The binder covers a surface of the leucine-responsive regulatory protein from Pseudomonadota where the exposed edge of a β-strand runs beside a helical segment. Nonpolar side chains lie between the two, with charged ones along the margins. The design, a 64-residue minibinder, lays a strand along that edge and a helix over the adjoining surface. Every structure and every effect on binding described here is a computational prediction, not an experimental measurement.

Target sequence: MKELDKIDFRILKILQQNARIPMTELAEKVGLSTTPVTERVRRLEREHYISGYHAHLNPHLLGKPLLVFVELKLQSKSGNIFEDFKKEVLKIPQIMECHLVSGEYDYLIKVRLPDMSAYRDMLGNILLQLPAASESRSYVVMEEVKENPVLDLD

Starting design: RRRRASRPVVDFSGPPRLYLEVRSGDREEFLEAMDEFEEVLEEFRRAHEEGDFERFRRWWERFQ

Predicted complex (target, then binder):
Amino acid sequence: MKELDKIDFRILKILQQNARIPMTELAEKVGLSTTPVTERVRRLEREHYISGYHAHLNPHLLGKPLLVFVELKLQSKSGNIFEDFKKEVLKIPQIMECHLVSGEYDYLIKVRLPDMSAYRDMLGNILLQLPAASESRSYVVMEEVKENPVLDLD
Amino acid sequence: RRRRASRPVVDFSGPPRLYLEVRSGDREEFLEAMDEFEEVLEEFRRAHEEGDFERFRRWWERFQ
């Protein structure tokens, strides 16, 4: 099993900023010819250091300006309640993130939605159709100060 | 009259903080809470934009 070296980390840093960079330009930036850089990128993909490639969309221009974080508390801690909840969350496309967290509430959920009507429907479905969900607190995002998917590799 | 289990919550112990609290139960209470929350949130956004939370406090006192 081969560990990452300094060139691998530099490739990852560059790709996080511009995944559409041509291999010739990437090679130039890391001081190698194109063939060894291409082989390194393929290895990083094969070994799952690069988990995928995605376009970052502008939700405001695409009619989904409402960003809400929801804390949910489950009524019961026994049985399959967490697995049943997990199955139902995976079916809700508006939920972008769902994390089991430490604290007073059990889950922290991130959703993007077009408006308050959509939020009402989504929250109503969660609270009415998920047997364990007993209460929630919702925090509407007033300003998106920073949302950066780039890992700090320094 | 009992305080509704689902409602907007405004905390004035420091800078005003707003969130929506919802508990499982009455669908009509949930819908009322959502309608209220939308109205309170609009005034809360205005307070942030204008930097005037004292006006928001006075509005909230009349709103209740």

Binder residues 20, 22 and 24 pair through their backbones with target S138, S136 and S134, while the binder helix runs from F30, on target L123, to R45, on target M142. Throughout, residues numbered above 64 belong to the target. Each step is made on the reference, the best design so far, and compared with it.

Step 1 is R45Q, at the far end of the helix, where the arginine rests against M142. The ranking is essentially unchanged, and the starting design remains the reference. Glutamine also reaches M142, which suggests that this contact needs no positive charge.

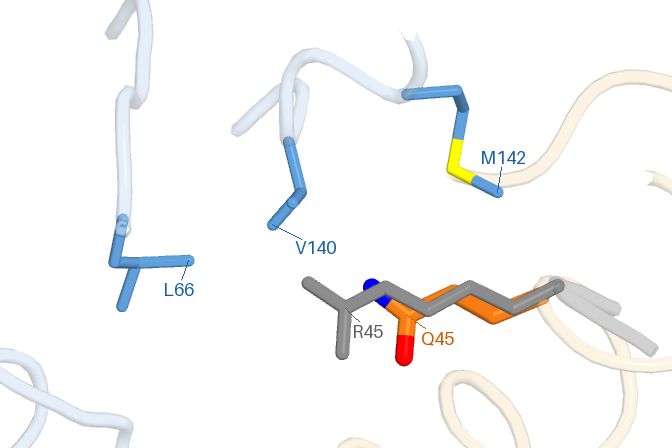
R45Q near target V140 and M142, with the old side chain gray, the new one orange and target residues blue. Each close-up shows one of several predicted models, with close polar atoms joined by dashes; the description keeps to bonds found in a majority of the models.

Step 2 combines S24Y/E38D. S24, in the loop after the binder strand, packs and hydrogen bonds with S134, and E38 lies against M116. The pair comes out level in the prediction and is not kept. Y24 retains the backbone pairing and reaches L128, as does V22, while D38 still touches M116. Either both mutations matter little here or their effects cancel.

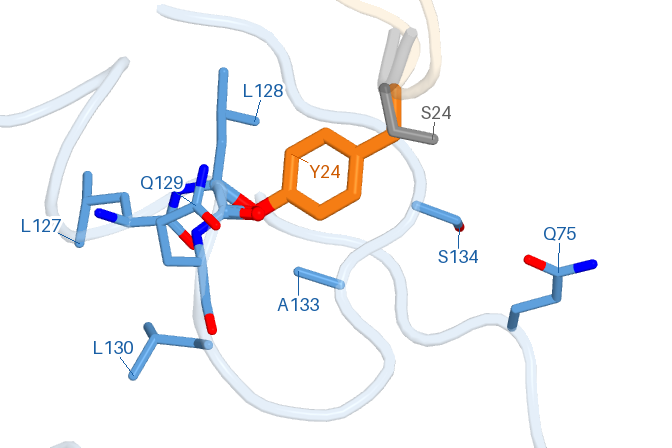
S24Y with target L127, L128 and S134.

Step 3, V22H, replaces a strand residue that packs on L127 and pairs with S136. It is predicted to impair binding and is dropped. The pairing survives, but the L127 contact goes, and a new salt bridge from E21 to R137 does not make up the difference. A polar, rigid imidazole probably fits poorly among the target's leucines.

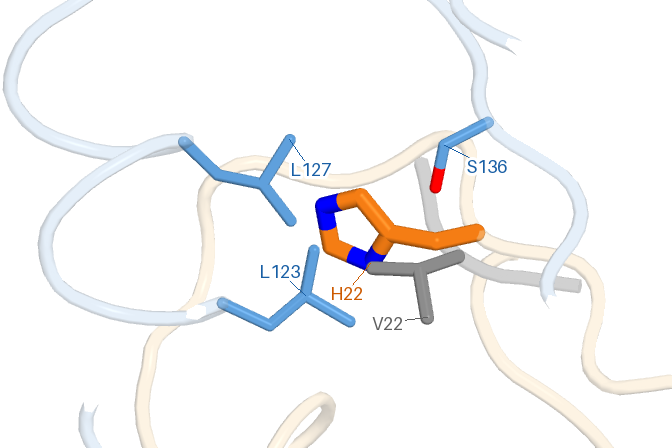
V22H with target L123, L127 and S136.

In step 4, E38A/R45K alters the helix residues lying on M116 and M142, respectively. This variant ranks lower and is set aside. Both replacements keep their partners, and the E21–R137 bridge appears again, so the contacts do not explain the loss or show which mutation causes it.

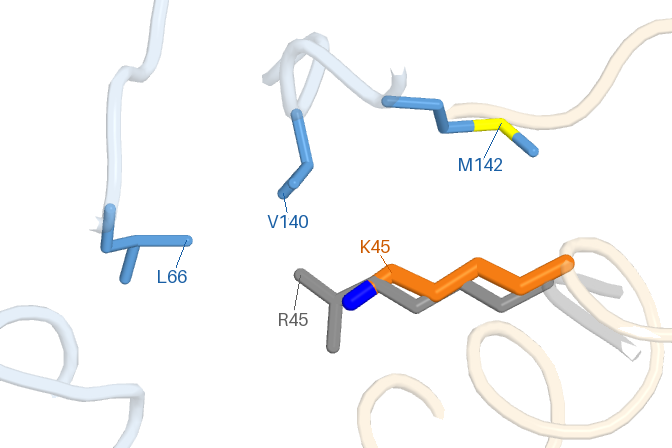
R45K with target V140 and M142.

Step 5 makes L20K, where the leucine packs on Y119 and pairs with S138. The calculation strongly disfavors it, and the leucine stays. No reliable bound arrangement emerges, so there are no new contacts to read. The likely problem is a charge placed in a nonpolar part of the interface, where it would lose water without gaining a partner.

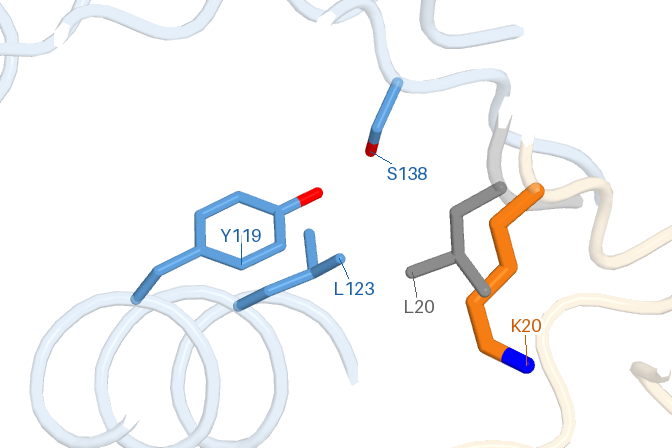
L20K with target Y119, L123 and S138.

Step 6 is L31D, at a helix position where leucine leans against R120. The design comes out ahead in the prediction and becomes the reference. D31 forms a salt bridge with R120, and its backbone hydrogen bonds to the same residue. A carboxylate seems a better match for this arginine than a hydrocarbon side chain. In the new reference, E38 also bridges to R120, and L20 no longer packs on Y119.

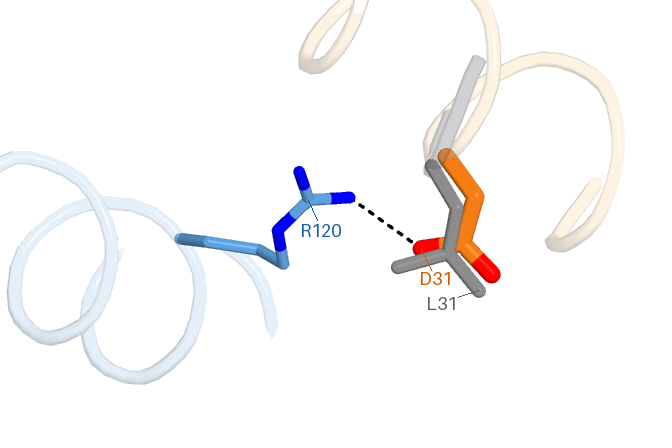
L31D with target R120.

Step 7, F37L, shrinks the residue that covers M116 and V140. It ranks lower, so F37 is retained. Leucine touches M116 and Y119 but not V140, and the E38–R120 bridge is lost, although L20 gains contact with S138. The phenyl ring may be needed to span the gap between the target's helix and strand.

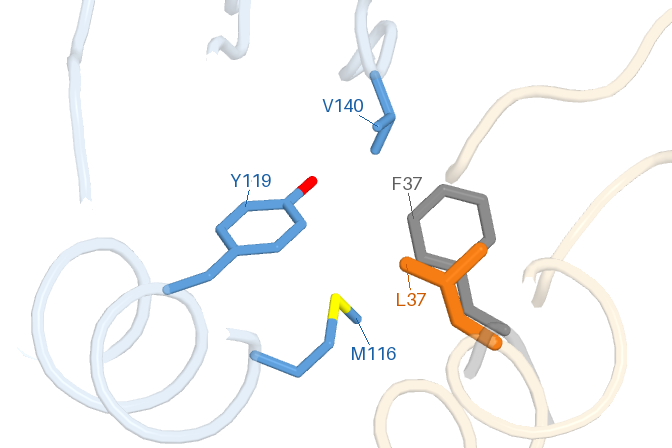
F37L with target M116, Y119 and V140.

Step 8 pairs V22A/D31E, changing the valine on L127 and the aspartate bound to R120. Predicted binding stays about the same, as does the reference. E31 reproduces the aspartate's interactions, and A22 keeps the S136 pairing without touching L127. F30 loses its contact with R120. Either acid appears to serve at 31, and the histidine's penalty at 22 now looks more like poor fit than lost L127 packing.

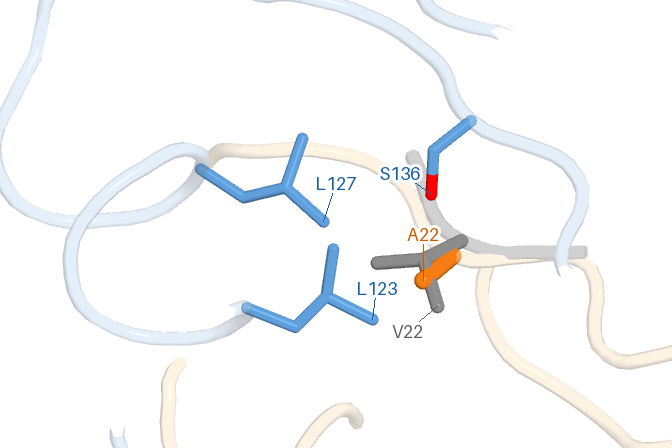
V22A with target L123, L127 and S136.

Step 9 introduces M34F in the middle of the helix, where methionine packs on Y119 and R120. The calculation has no clear preference, and the mutation is not adopted at this step. F34 keeps both partners and adds M116, which L41 now touches too. The site evidently accommodates a ring, but more contact does not automatically mean a better ranking.

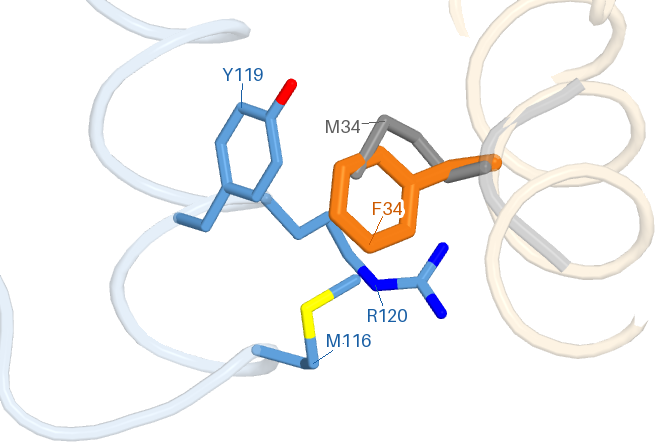
M34F with target M116, Y119 and R120.

In step 10, L20R/F44I changes the strand residue paired with S138 and the phenylalanine on M142. The variant falls far behind in the prediction and is discarded. The model cannot place it on the target with confidence. The resemblance to L20K points to the positive charge at 20, though F44I may contribute.

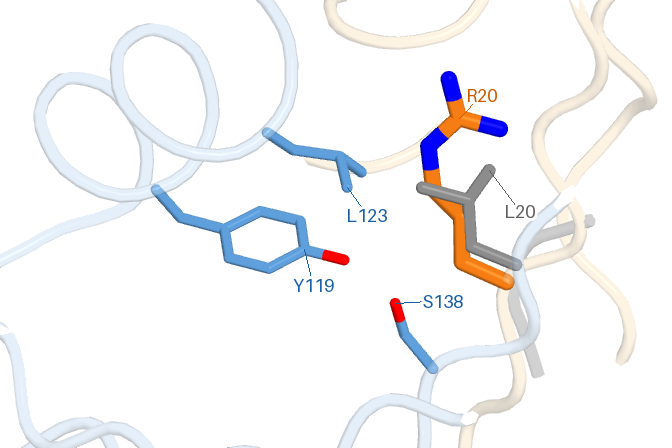
L20R with target Y119, L123 and S138.

Step 11 is L20A/V22M, at the residues paired with S138 and S136, the second of which also packs on L127. It ranks about even and is not carried forward. Both backbone pairings persist, M22 packs on L123, S24 picks up L127, and L41 reaches M116. With methionine at 22, at least, position 20 can be small, which suggests that lysine and arginine suffer from their charge or length rather than from the missing leucine.

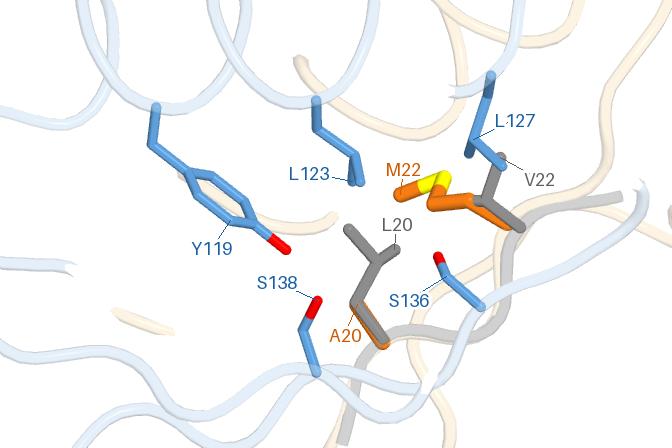
L20A/V22M with target Y119, L123, L127, S136 and S138.

Step 12 makes M34Y/L41I, replacing the methionine on Y119 and R120 and the leucine on V140. The combination is disfavored by the calculation and left behind. Y34 hydrogen bonds to the M116 backbone, and I41 touches V140 and M142. However, D31 loses its backbone hydrogen bond to R120, and E38 loses both M116 and R120. That disruption could explain the result, but this step cannot assign it to either mutation.

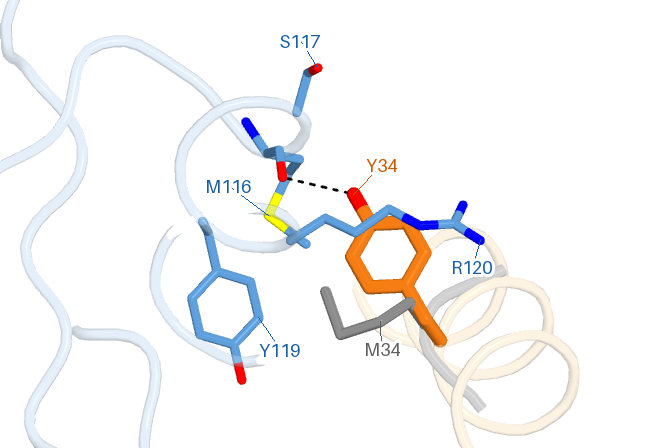
M34Y with target M116, Y119 and R120.

Step 13, R23K, concerns a strand residue that packs against E135 and forms a salt bridge with it. Predicted binding hardly moves, and arginine stays. Lysine keeps the packing without the bridge, so this particular ion pair probably adds little.

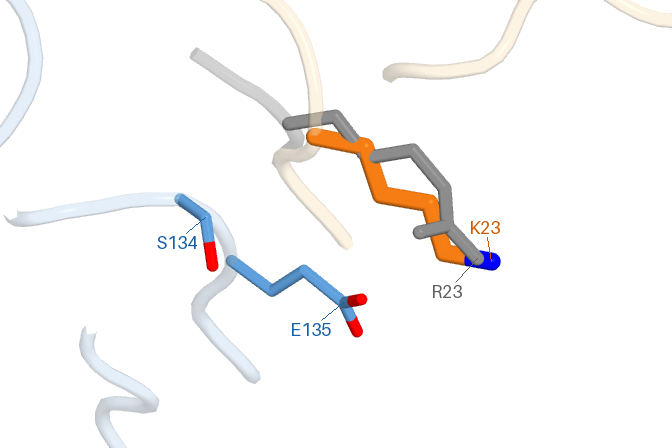
R23K with target S134 and E135.

Step 14 is D31I, replacing the aspartate that holds R120 by a salt bridge and a backbone hydrogen bond. It is predicted to impair binding, and D31 remains. Isoleucine only grazes R120, and a gained contact between L41 and M116 does not compensate. With acids preferred over both leucine and isoleucine, charge pairing is the likeliest explanation.

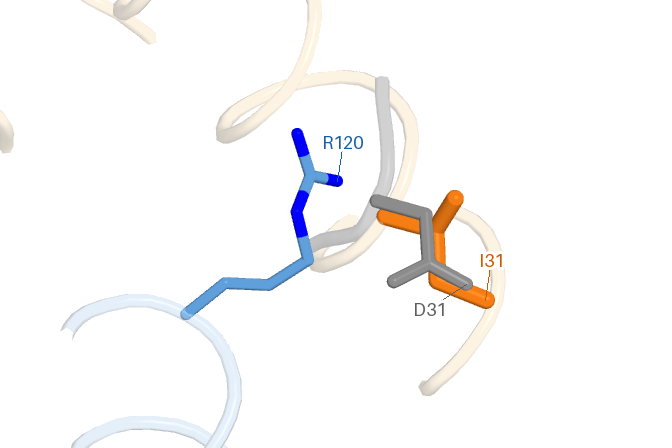
D31I with target R120.

Step 15 combines S24R/M34F, at the serine paired with S134 and the methionine on Y119 and R120. This design ranks higher, and both mutations enter the reference. R24 keeps the S134 contacts and hydrogen bonds to the backbones of L128 and A133. F34 adds M116, F37 gains Y119, and L41 gains M116. Because M34F alone was neutral in step 9, the arginine's longer reach probably supplies the gain, by itself or together with the ring.

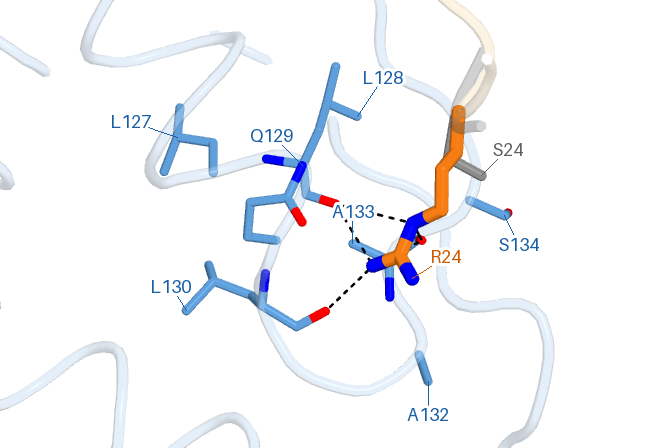
S24R with target L128, A133 and S134.

Step 16, E21R, reverses the charge of a residue that bridges to R137 but sits close to the like-charged E135. The result is a tie in the prediction, so glutamate is kept. R21 makes only marginal contact with E135 and S136. Losing an attraction and a repulsion together may leave little net effect.

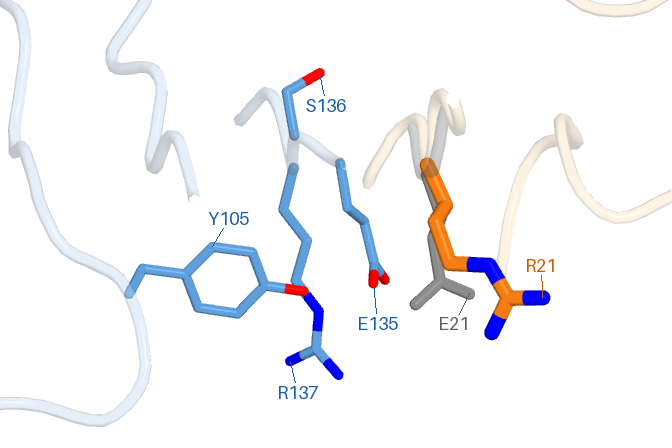
E21R with target E135, S136 and R137.

Step 17 is F34Y, adding a hydroxyl to the ring that packs on M116, Y119 and R120. It ranks far lower, and phenylalanine stays. Tyrosine keeps those partners and hydrogen bonds to the M116 backbone, while L20 regains Y119. As in step 12, though, D31 loses its backbone bond to R120, and E38 loses M116 and R120. Making room for the hydroxyl seems to shift the binder helix, at a cost well beyond the value of the new bond.

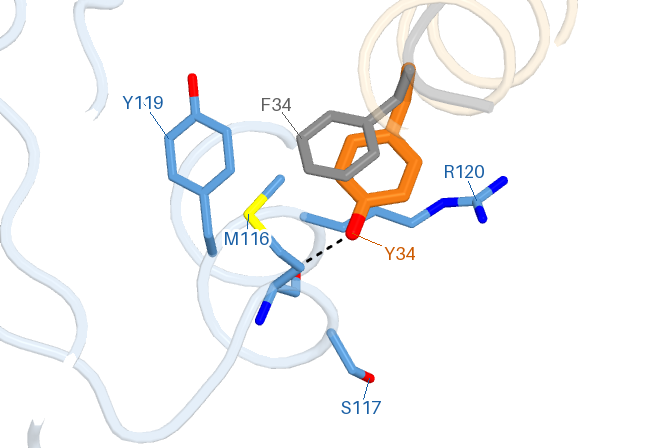
F34Y with target M116, Y119 and R120.

Step 18, L41M, changes the leucine that now touches M116 and V140. It comes out behind in the prediction and is not retained. Methionine contacts only V140. Leucine's branched end may fill this space better than a flexible, unbranched chain.

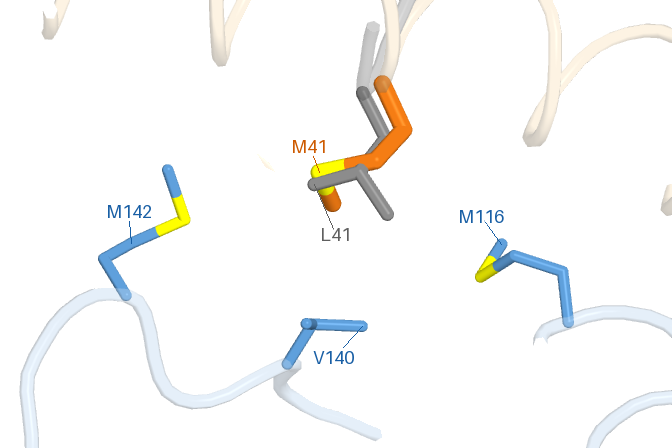
L41M with target M116, V140 and M142.

Step 19 makes R24Y, where arginine pairs with S134 and hydrogen bonds to the L128 and A133 backbones. The mutation is predicted to improve binding and joins the reference. Y24 keeps the pairing, packs on L123, L128 and S134 through S136, and hydrogen bonds to S136 and the L123 backbone. Binder R27 also gains a bond to the G124 backbone. The ring appears to fill the space between the target's helix and strand with its hydroxyl satisfied. The tyrosine of step 2 made fewer contacts and brought no gain alongside E38D, so the benefit may depend on the surrounding sequence.

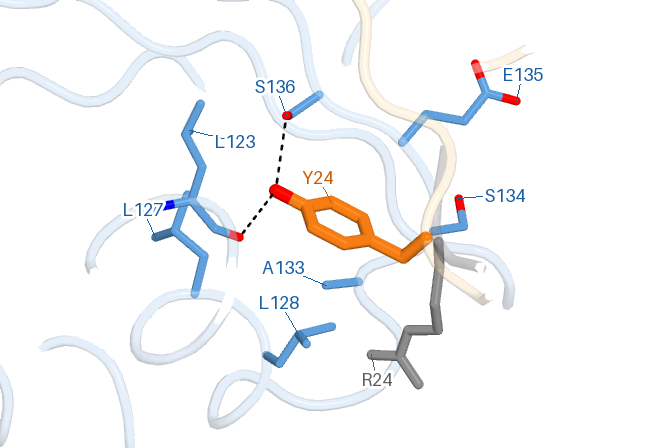
R24Y with target L123, L128, S134 and S136.

This last reference is the best design overall. It carries S24Y/L31D/M34F, ranks far higher than the start, and has a confidently predicted interface.

Final design: RRRRASRPVVDFSGPPRLYLEVRYGDREEFDEAFDEFEEVLEEFRRAHEEGDFERFRRWWERFQ

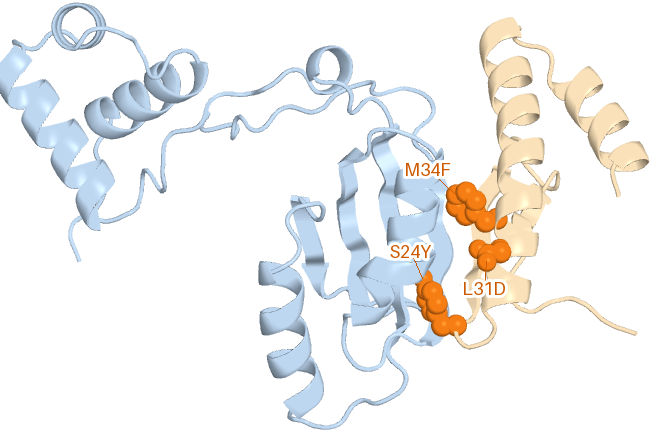
The final complex, with the target pale blue, the binder pale orange and side chains that differ from the start as orange spheres.

The predictions favor a binder that pairs its backbone with target S134, S136 and S138 and lays nonpolar helix residues over M116, Y119, L123, V140 and M142. On the strand, positions 20 and 22 suit nonpolar side chains, with some freedom in size. At 24, tyrosine is preferred in the final context, where it combines packing with hydrogen bonds. On the helix, the calculation favors an acid at 31 facing R120, phenylalanine or methionine at 34, phenylalanine at 37 and leucine at 41. E38 and D35 also bridge to R120 in the final model, while F30 and F44 provide packing whose individual value is untested.

Positions 21, 23 and 45 tolerate the single substitutions tried. The changes to avoid, according to the predictions, are above all a long basic side chain at 20 and tyrosine at 34, followed by histidine at 22, an aliphatic residue at 31, leucine at 37 and methionine at 41.